Substitutions in an antibody Fv against the PPIase domain of trigger factor

The surface covered by the binder lay on the FKBP-type prolyl isomerase domain of trigger factor from Alcanivorax borkumensis. It consisted of a patch of phenylalanines bordered by loops bearing acidic, polar and hydrophobic residues. The binder was an antibody Fv. Every structure, contact and binding outcome described here came from computational prediction, and none was measured.

Target sequence: GDRVNIDFKGLKDGEAFEGGTAEGQNLELGSGQMIPGFEDGIVGMKAGEEKDIDVTFPEDYQSEDLKGQAVVFHIKVNKVEGKALP

Starting Fv: VH: QVQLPESGPRLVKPSETLSLTCSVSGESINSKDYYWTWIRQHPGKGLEWIGNIKYSGSTDYSPSLKTRLTISIDTSKNQFYLRLNSATAADTAVYYCARLRPLSFVLLDPSLSLAVWGQGTTVTVSS VL: DIVMTQSPLSLPVTPGEPASISCRSSQSLLHSRGSNYLDWYLQKPGQSPQLLIYLASFRASGVPDRFSGSGSGTYFTLKISRVEAEDVGVYYCMQNLQTPYTFGQGTKVEIK

Structure prediction before any mutation:
Amino acid sequence: GDRVNIDFKGLKDGEAFEGGTAEGQNLELGSGQMIPGFEDGIVGMKAGEEKDIDVTFPEDYQSEDLKGQAVVFHIKVNKVEGKALP
Amino acid sequence: QVQLPESGPRLVKPSETLSLTCSVSGESINSKDYYWTWIRQHPGKGLEWIGNIKYSGSTDYSPSLKTRLTISIDTSKNQFYLRLNSATAADTAVYYCARLRPLSFVLLDPSLSLAVWGQGTTVTVSS
Amino acid sequence: DIVMTQSPLSLPVTPGEPASISCRSSQSLLHSRGSNYLDWYLQKPGQSPQLLIYLASFRASGVPDRFSGSGSGTYFTLKISRVEAEDVGVYYCMQNLQTPYTFGQGTKVEIK
């Protein structure tokens, strides 16, 4: 459950798609909120690292344009925060 | 880059039909993932969702307006429309069109949010 | 209909100070898929509303990191860590869990 702050840019067939790009997003790893493969691709990355992650959207995804599609996300990790004990 | 100008008469007489057009530019209205939305803002008050339409013509309407309301779409003109019958003074408001769409495709549950709004047009219902 | 109640309705601030706005819903906004269907919008003077936060805690593109959202279920908070003069306007929460989508009454943030 680490929290990460990331920039990401999704590319479908080499072109950015709307809704696939964001900067400074906080995400909680292990939350189960992200598409399959996205969290796994980020695990182990350190602040300042950049990486391309191959992801295929679920066949039943709520986007008609993206369901079942393979894309590449370019990820930059800005910050990694562990959860503090209460 | 996506723009949603609203147009139509600024003055409507009571009992007549309020009619507005939203002209979509910078993208096609045909996206299967988008809802095209009307929202209004009453003088000195907050925001009220009116209804949505998809490219297919499928609609959702606010229950309080449903009996008087028609939202329609013309994909060949890249426009969608608001008709509100039997207008009263209570319908005086700034009317916005907006695009409701999924925002973040890194999530299993992408949000449907109003990320793009028109500039708004004031419609006054008065004798 | 889900009723959205904001507090405070008026919030005078000094630039550089933090600000906090709460939003309470009459029903849980937590979907069975685990997401809270709550957006925050800002309407600056003379402008159309603009999206700030979606799904309770995600910043929309281009929104400065001084804005953050939190909360779950029926109680949500928007925080501005250090208010700037450009942050004045009316802030609205909106639930988009079910139609009719409904907004809070608005919170007017202004420089005192």

Residues are numbered sequentially along each chain, not by an antibody scheme. Binder residues carry the prefix VH or VL, and those without a prefix belong to the target.

In the starting complex, CDR-H3 lay across the site. VH Val106 rested on Phe8, Phe38 and Phe73, while VH Arg99 and VH Arg101 formed salt bridges with Glu18. CDR-H1 met Ser63 and Glu64, and CDR-L2 met the strand containing Gln25 and Leu27. Each variant was made from, and compared with, the best design so far, called the template.

1. With VH F105M and VH L107M, both in CDR-H3, the predicted interface was likely better than that of the starting template. VH Met105 kept the phenylalanine's packing against Phe17, Gly19, Phe57, Tyr61 and Leu66 but gave up Glu18 and Ser63. VH Met107 stayed against Gln33 and lost Met34. Elsewhere, VH Asp33 gained packing with Glu64 and a hydrogen bond to the Asp65 backbone. Flexible methionines may have let the neighbouring loops settle, although neither was tested alone. This variant became the template.

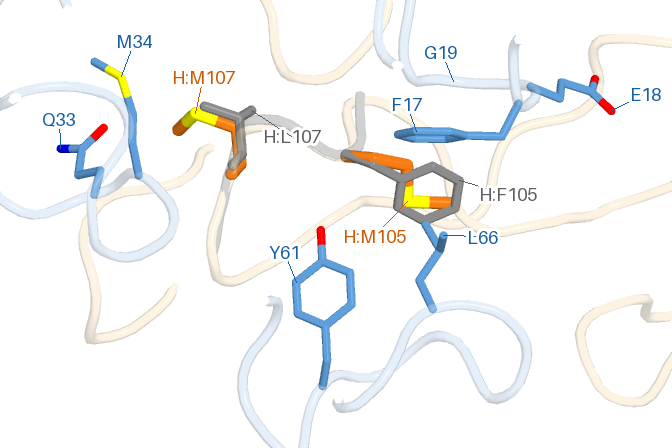
VH F105M and VH L107M beside target Phe17, Gln33, Met34, Tyr61 and Leu66, with old side chains in gray, new ones in orange and target residues in blue. Each close-up shows one of several predicted models, with close polar atoms joined by dashes; only those that persist from model to model count as bonds in the text.

2. Introducing VH S104R, VH L108F and VH A115V into CDR-H3 lowered the predicted affinity. VH Arg104 made new hydrogen bonds to Gln25 and the Asn26 backbone, VH Phe108 traded packing on Gln33 for Pro36 and Pro58, and VH Val115 made no lasting contact. However, VH Arg99 lost its salt bridge to Glu18, and VH Asp33 lost its recent gains. These losses may have outweighed the added contacts, and the template was retained.

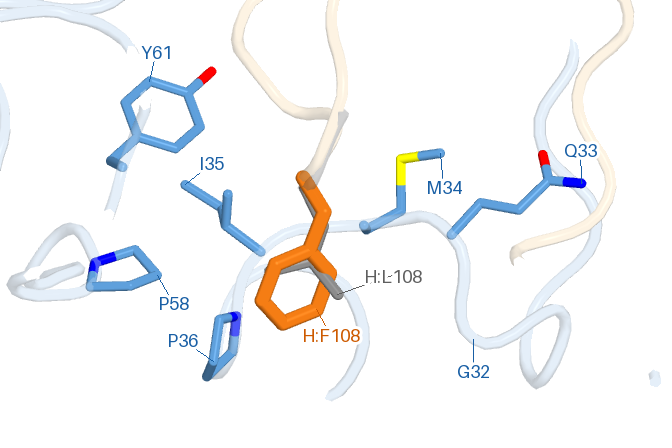
VH L108F near target Gln33, Met34, Ile35, Pro36 and Pro58.

3. With VH R99K, VL G34N and VL Y37Q in place, predicted binding fell. VH Lys99 preserved the salt bridge to Glu18. In CDR-L1, VL Asn34 gained a backbone hydrogen bond to Gln33, while VL position 37 had no stable contact before or after. The contacts did not explain the decline, and the template stood.

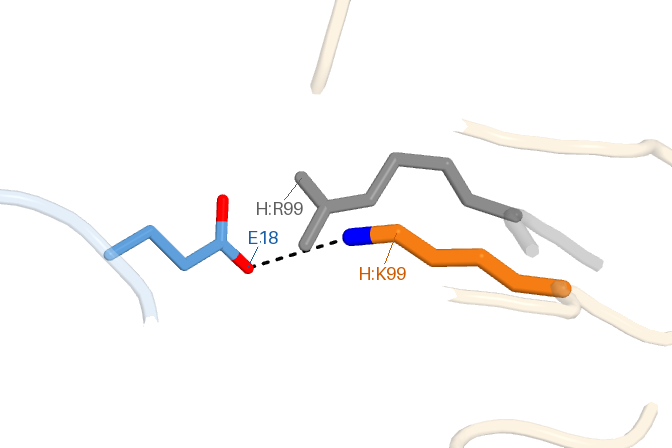
VH R99K beside target Glu18.

4. With VH Y34F in CDR-H1 and VH L108D, the modelled complex seemed more loosely bound. VH Phe34, like the tyrosine, only grazed Glu18. VH Asp108 kept the main-chain hydrogen bond with Gln33 but lost the leucine's packing on Gln33, Met34 and Ile35. A carboxylate probably suited this largely nonpolar stretch poorly, though its effect was not isolated. Neither substitution was kept.

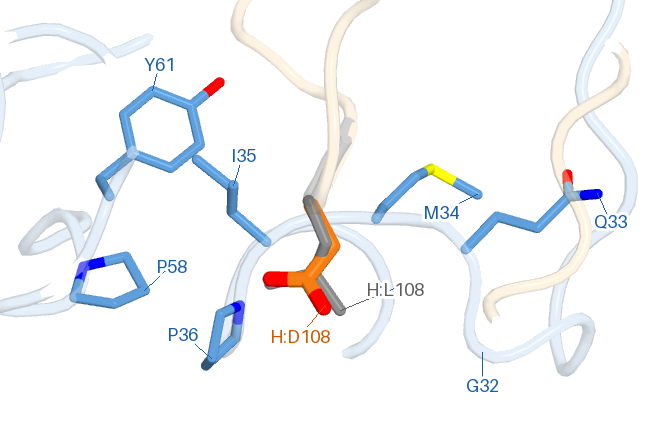
VH L108D near target Gln33, Met34 and Ile35.

5. Modelling suggested that VH Y34H together with VL G34D enhanced recognition of the target. VH His34 made no persistent contact. VL Asp34, replacing a glycine that scarcely reached Gln33, hydrogen-bonded to that residue through its backbone, as did the adjacent VL Arg33. CDR-L1 may therefore have been better seated. Since VL Asn34 had made the same bond in variant 3, that bond alone did not ensure a gain. Both substitutions entered the template.

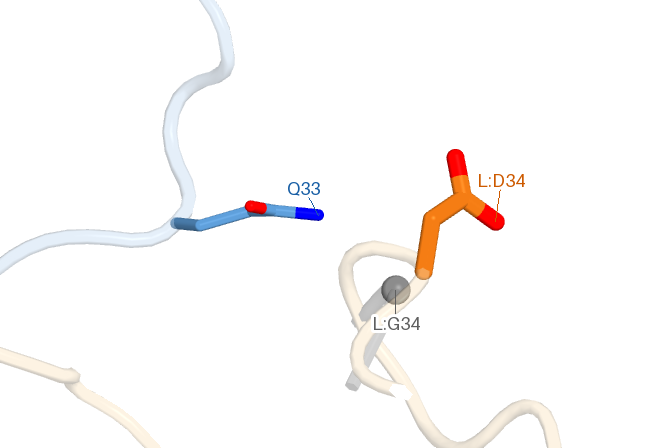
VL G34D beside target Gln33.

6. For VH D33E, VH L108F and VL R59T, the predicted interface was likely far worse than the template's. VH Glu33, longer by a methylene group, still held Ser63 but lost the hydrogen bonds to the Glu64 and Asp65 backbone. VH Phe108 packed against Pro36 and Pro58 instead of Met34 and Ile35. In CDR-L2, the short VL Thr59 lacked the arginine's bonds to the Glu23 and Gly24 backbone. The VH Arg99 salt bridge also disappeared, so the cost could have arisen at several places. The variant was discarded.

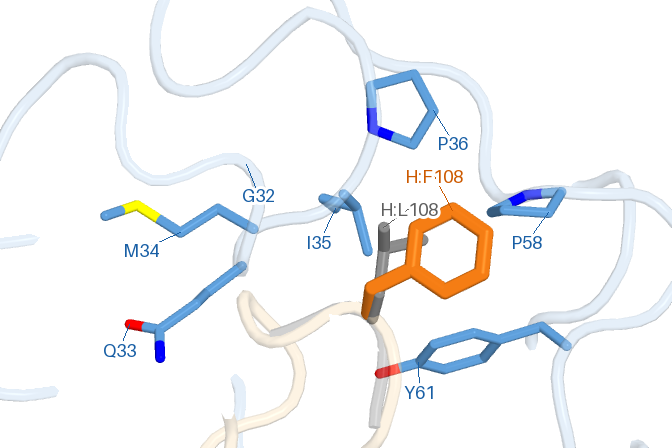
VH L108F with target Met34, Ile35, Pro36 and Pro58.

7. Introducing VH V106Y and VL R33P greatly lowered the expected affinity. VH Tyr106 remained on Phe8 and Phe38 but exchanged Phe73 for Leu27. VL Pro33 lost the backbone hydrogen bond to Gln33 and only brushed Gly32. A hydroxyl may have been costly in the hydrophobic patch, and proline, which is rigid and lacks an amide hydrogen, may have disturbed CDR-L1. The template was unchanged.

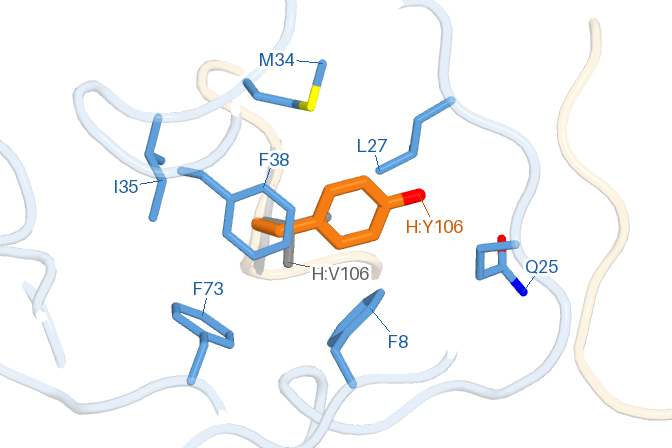
VH V106Y among target Phe8, Leu27, Phe38 and Phe73.

8. With VH L103T and VH L108W in CDR-H3, predicted binding stayed about level. VH Thr103 lost the leucine's packing against Glu18. The broad ring of VH Trp108 kept Met34 and Ile35, added Gln33, Pro36 and Pro58, and hydrogen-bonded to the Met34 backbone. Gain and loss may have cancelled, or both may have mattered little. Neither substitution was carried forward.

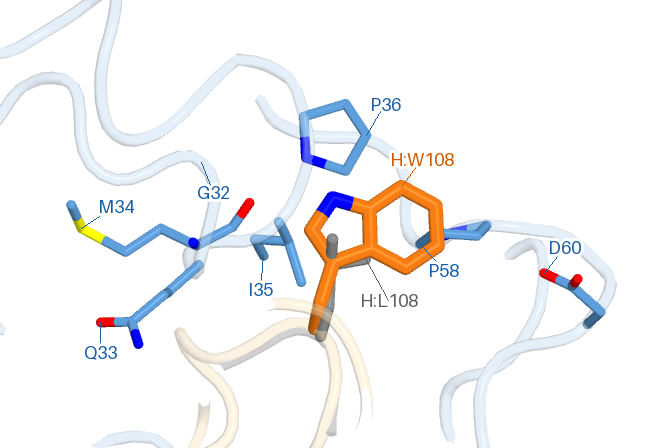
VH L108W near target Gln33, Met34, Ile35, Pro36 and Pro58.

9. With VH L103F and VL R59K, the computed complex seemed about as tightly bound as before. VH Phe103 left Glu18 and made only glancing contact with Gly19. VL Lys59 kept its backbone bond to Gln25 but lost the arginine's bonds to Glu23 and Gly24. CDR-L1 also released Gln33, while VH Val106, VH Met107 and VL Phe58 gained packing on Met34, perhaps in compensation. The template was retained.

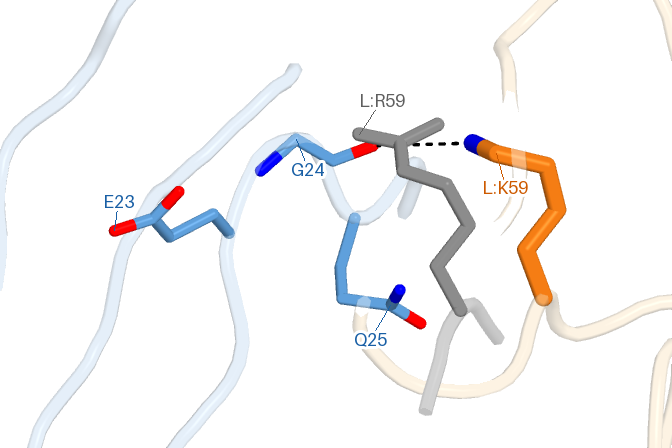
VL R59K alongside target Glu23, Gly24 and Gln25.

10. The model suggested that VH R99K with VH L112M, both in CDR-H3, hindered recognition. VH Lys99 again paired with Glu18, and VH Met112 skimmed Gln62 as the leucine had. VH Asp33 lost its packing on Glu64 and its bond to Asp65. Together with variant 3, this hinted that arginine's broad guanidinium group served better than lysine's amine, although VH R99K was never tested alone. The variant was set aside.

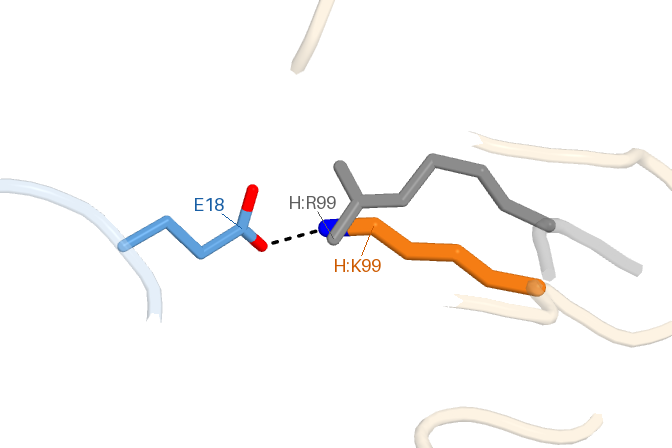
VH R99K and the target residue Glu18.

11. For VH D33N and VH V106A, the predicted interface was likely worse than the template's. VH Ala106, though smaller than valine, still touched Phe8, Phe38 and Phe73. The neutral VH Asn33 lost the hydrogen bonds to the loop from Ser63 to Asp65, and VH Arg99 lost its salt bridge. A carboxylate accepts hydrogen bonds well from hydroxyls and backbone amides, which may have outweighed its repulsion by Asp65. The template stood.

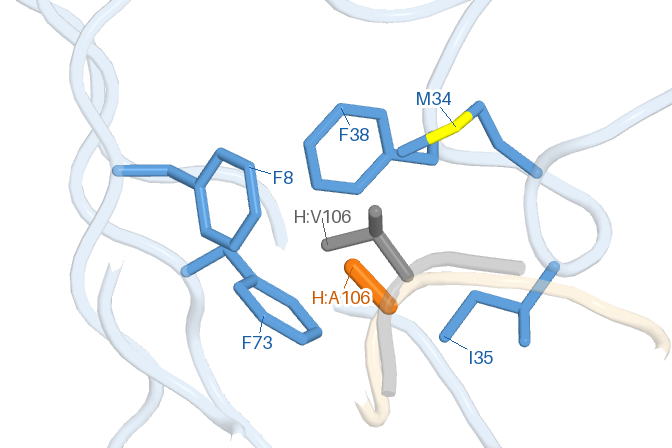
VH V106A among target Phe8, Phe38 and Phe73.

12. Introducing VH S104Q, VH V106W and VH D109H into CDR-H3 raised the predicted affinity. VH Gln104, like the serine, hardly engaged Gly19 or Tyr61. VH Trp106 kept Phe8, Phe38 and the main-chain bond with Ile35, and packed on Met34 in place of Phe73. VH His109 hydrogen-bonded to Gln62, which the aspartate had only grazed in the template. The larger hydrophobic ring, the new bond, or removal of a negative charge facing an acidic target could each have helped. All three substitutions passed into the template.

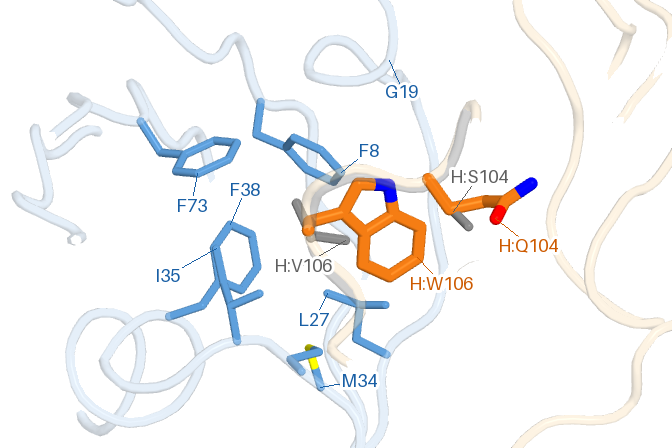
VH V106W and VH S104Q with target Phe8, Gly19, Met34, Phe38 and Phe73.

13. With VH H34F and VL D34I in place, predicted binding fell sharply. VH Phe34 remained marginal to Glu18, and VL Ile34 kept the aspartate's packing and backbone bond with Gln33. The losses lay elsewhere, between VH Asp33 and Asp65, VH Leu103 and Glu18, and VL Phe58 and Gln25. Contacts at the substituted positions did not account for so large a drop. Neither substitution was kept.

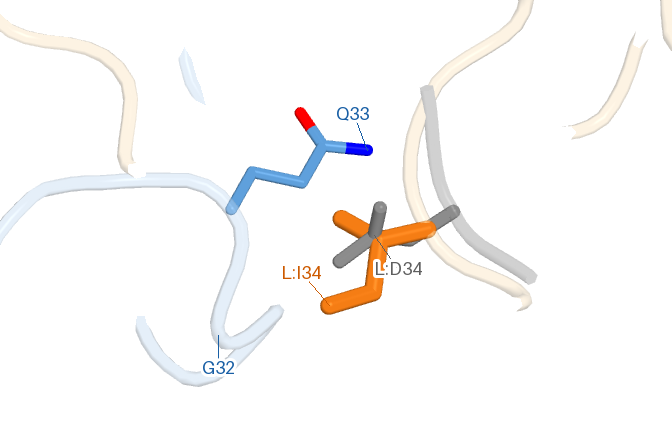
VL D34I beside target Gly32 and Gln33.

14. With VH R101D, VH M105F and VH L108S, the modelled complex seemed much more loosely bound. VH Asp101 replaced a salt bridge and packing on Glu18 with a close approach of like charges, a plausible source of the decline. VH Phe105 gained Ser63 but lost Phe17, and VH Ser108 added a hydrogen bond to the Met34 backbone. Their separate effects were unknown, and the template was unchanged.

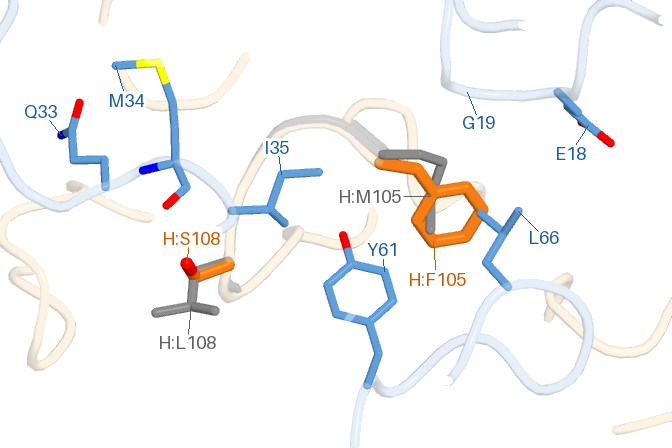
VH M105F and VH L108S with target Gly19, Gln33, Met34, Tyr61 and Leu66.

15. Modelling suggested that VH W106V, VH L108S and VH P110N strongly hindered recognition. VH Val106 regained Phe73, VH Ser108 bonded to the Gly32 and Met34 backbone, and VH Asn110 replaced the proline's packing on Tyr61 with hydrogen bonds to Tyr61 and Gln62. Polar groups must shed water to form such bonds, so these may have repaid little of the hydrophobic bulk and rigidity removed from CDR-H3. The variant was discarded.

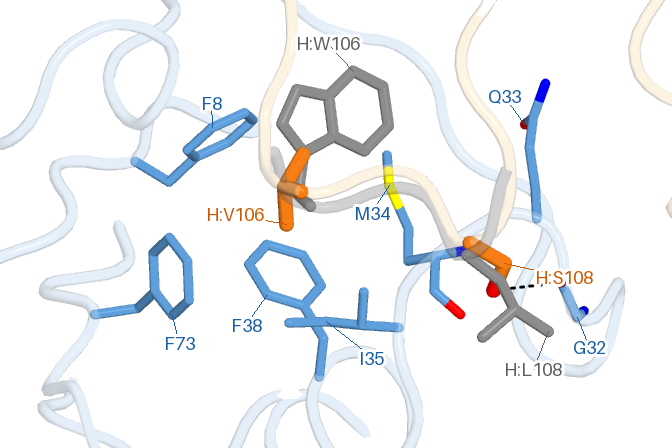
VH W106V and VH L108S with target Phe8, Gly32, Met34, Phe38 and Phe73.

16. For VH R101S and VL F58V, the predicted interface was likely far worse than the template's. VH Ser101 lost both the salt bridge and the packing with Glu18. In CDR-L2, VL Val58 scarcely reached Gln25, whereas the phenylalanine had covered Gln25 and Leu27. New bonds to Glu64 from VH Lys54 and VH Tyr55 apparently could not offset the two shortened side chains. The template was retained.

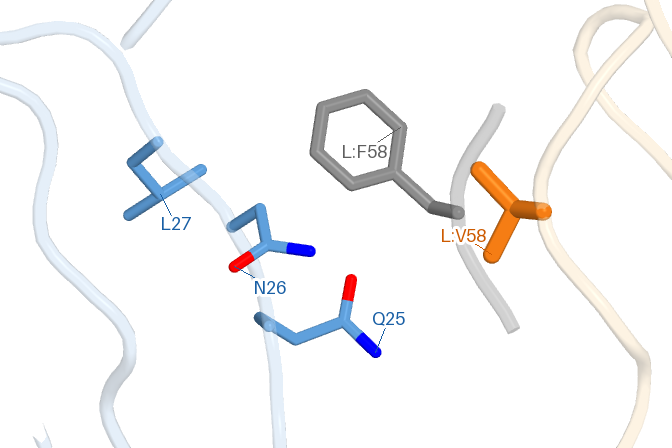
VL F58V alongside target Gln25, Asn26 and Leu27.

The best design overall was variant 12, which carried VH Y34H, S104Q, F105M, V106W, L107M and D109H together with VL G34D. It was predicted to bind far better than the starting Fv, and its interface was modelled with confidence.

Final Fv: VH: QVQLPESGPRLVKPSETLSLTCSVSGESINSKDHYWTWIRQHPGKGLEWIGNIKYSGSTDYSPSLKTRLTISIDTSKNQFYLRLNSATAADTAVYYCARLRPLQMWMLHPSLSLAVWGQGTTVTVSS VL: DIVMTQSPLSLPVTPGEPASISCRSSQSLLHSRDSNYLDWYLQKPGQSPQLLIYLASFRASGVPDRFSGSGSGTYFTLKISRVEAEDVGVYYCMQNLQTPYTFGQGTKVEIK

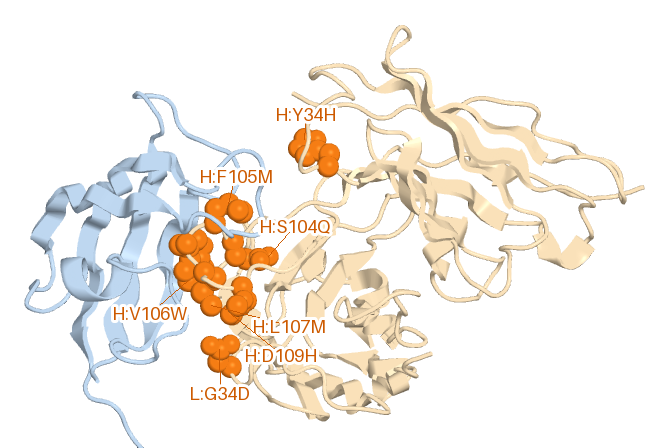
The final complex, with the target in pale blue, the binder in pale orange and the side chains that differ from the start as orange spheres.

For this target, the predictions favored a hydrophobic CDR-H3 tip fastened by main-chain hydrogen bonds to Gly19, Gln33 and Ile35. In the preferred combination, VH Trp106 covered Phe8, Met34 and Phe38, flanked by flexible VH Met105 and VH Met107, with nonpolar VH Leu108 and rigid VH Pro110 following. Around this core, they favored VH Arg99 and VH Arg101 against Glu18, a hydrogen-bonding VH His109 at Gln62, the aromatic VL Phe58 over Gln25 and Leu27, and the polar pair VH His34 and VL Asp34. The short carboxylate of VH Asp33 also appeared important, since its hold on the loop from Ser63 to Asp65 loosened in nearly every poorer variant.

The predictions disfavored combinations that replaced either VH arginine or VH Asp33, put small polar residues at VH 108, made position 34 hydrophobic in both chains, or paired VH Tyr106 with VL Pro33. Because substitutions always came in groups, these preferences remained inferences. Added contacts did not reliably improve predicted binding, particularly when the grip on Glu18 or the Ser63 loop weakened.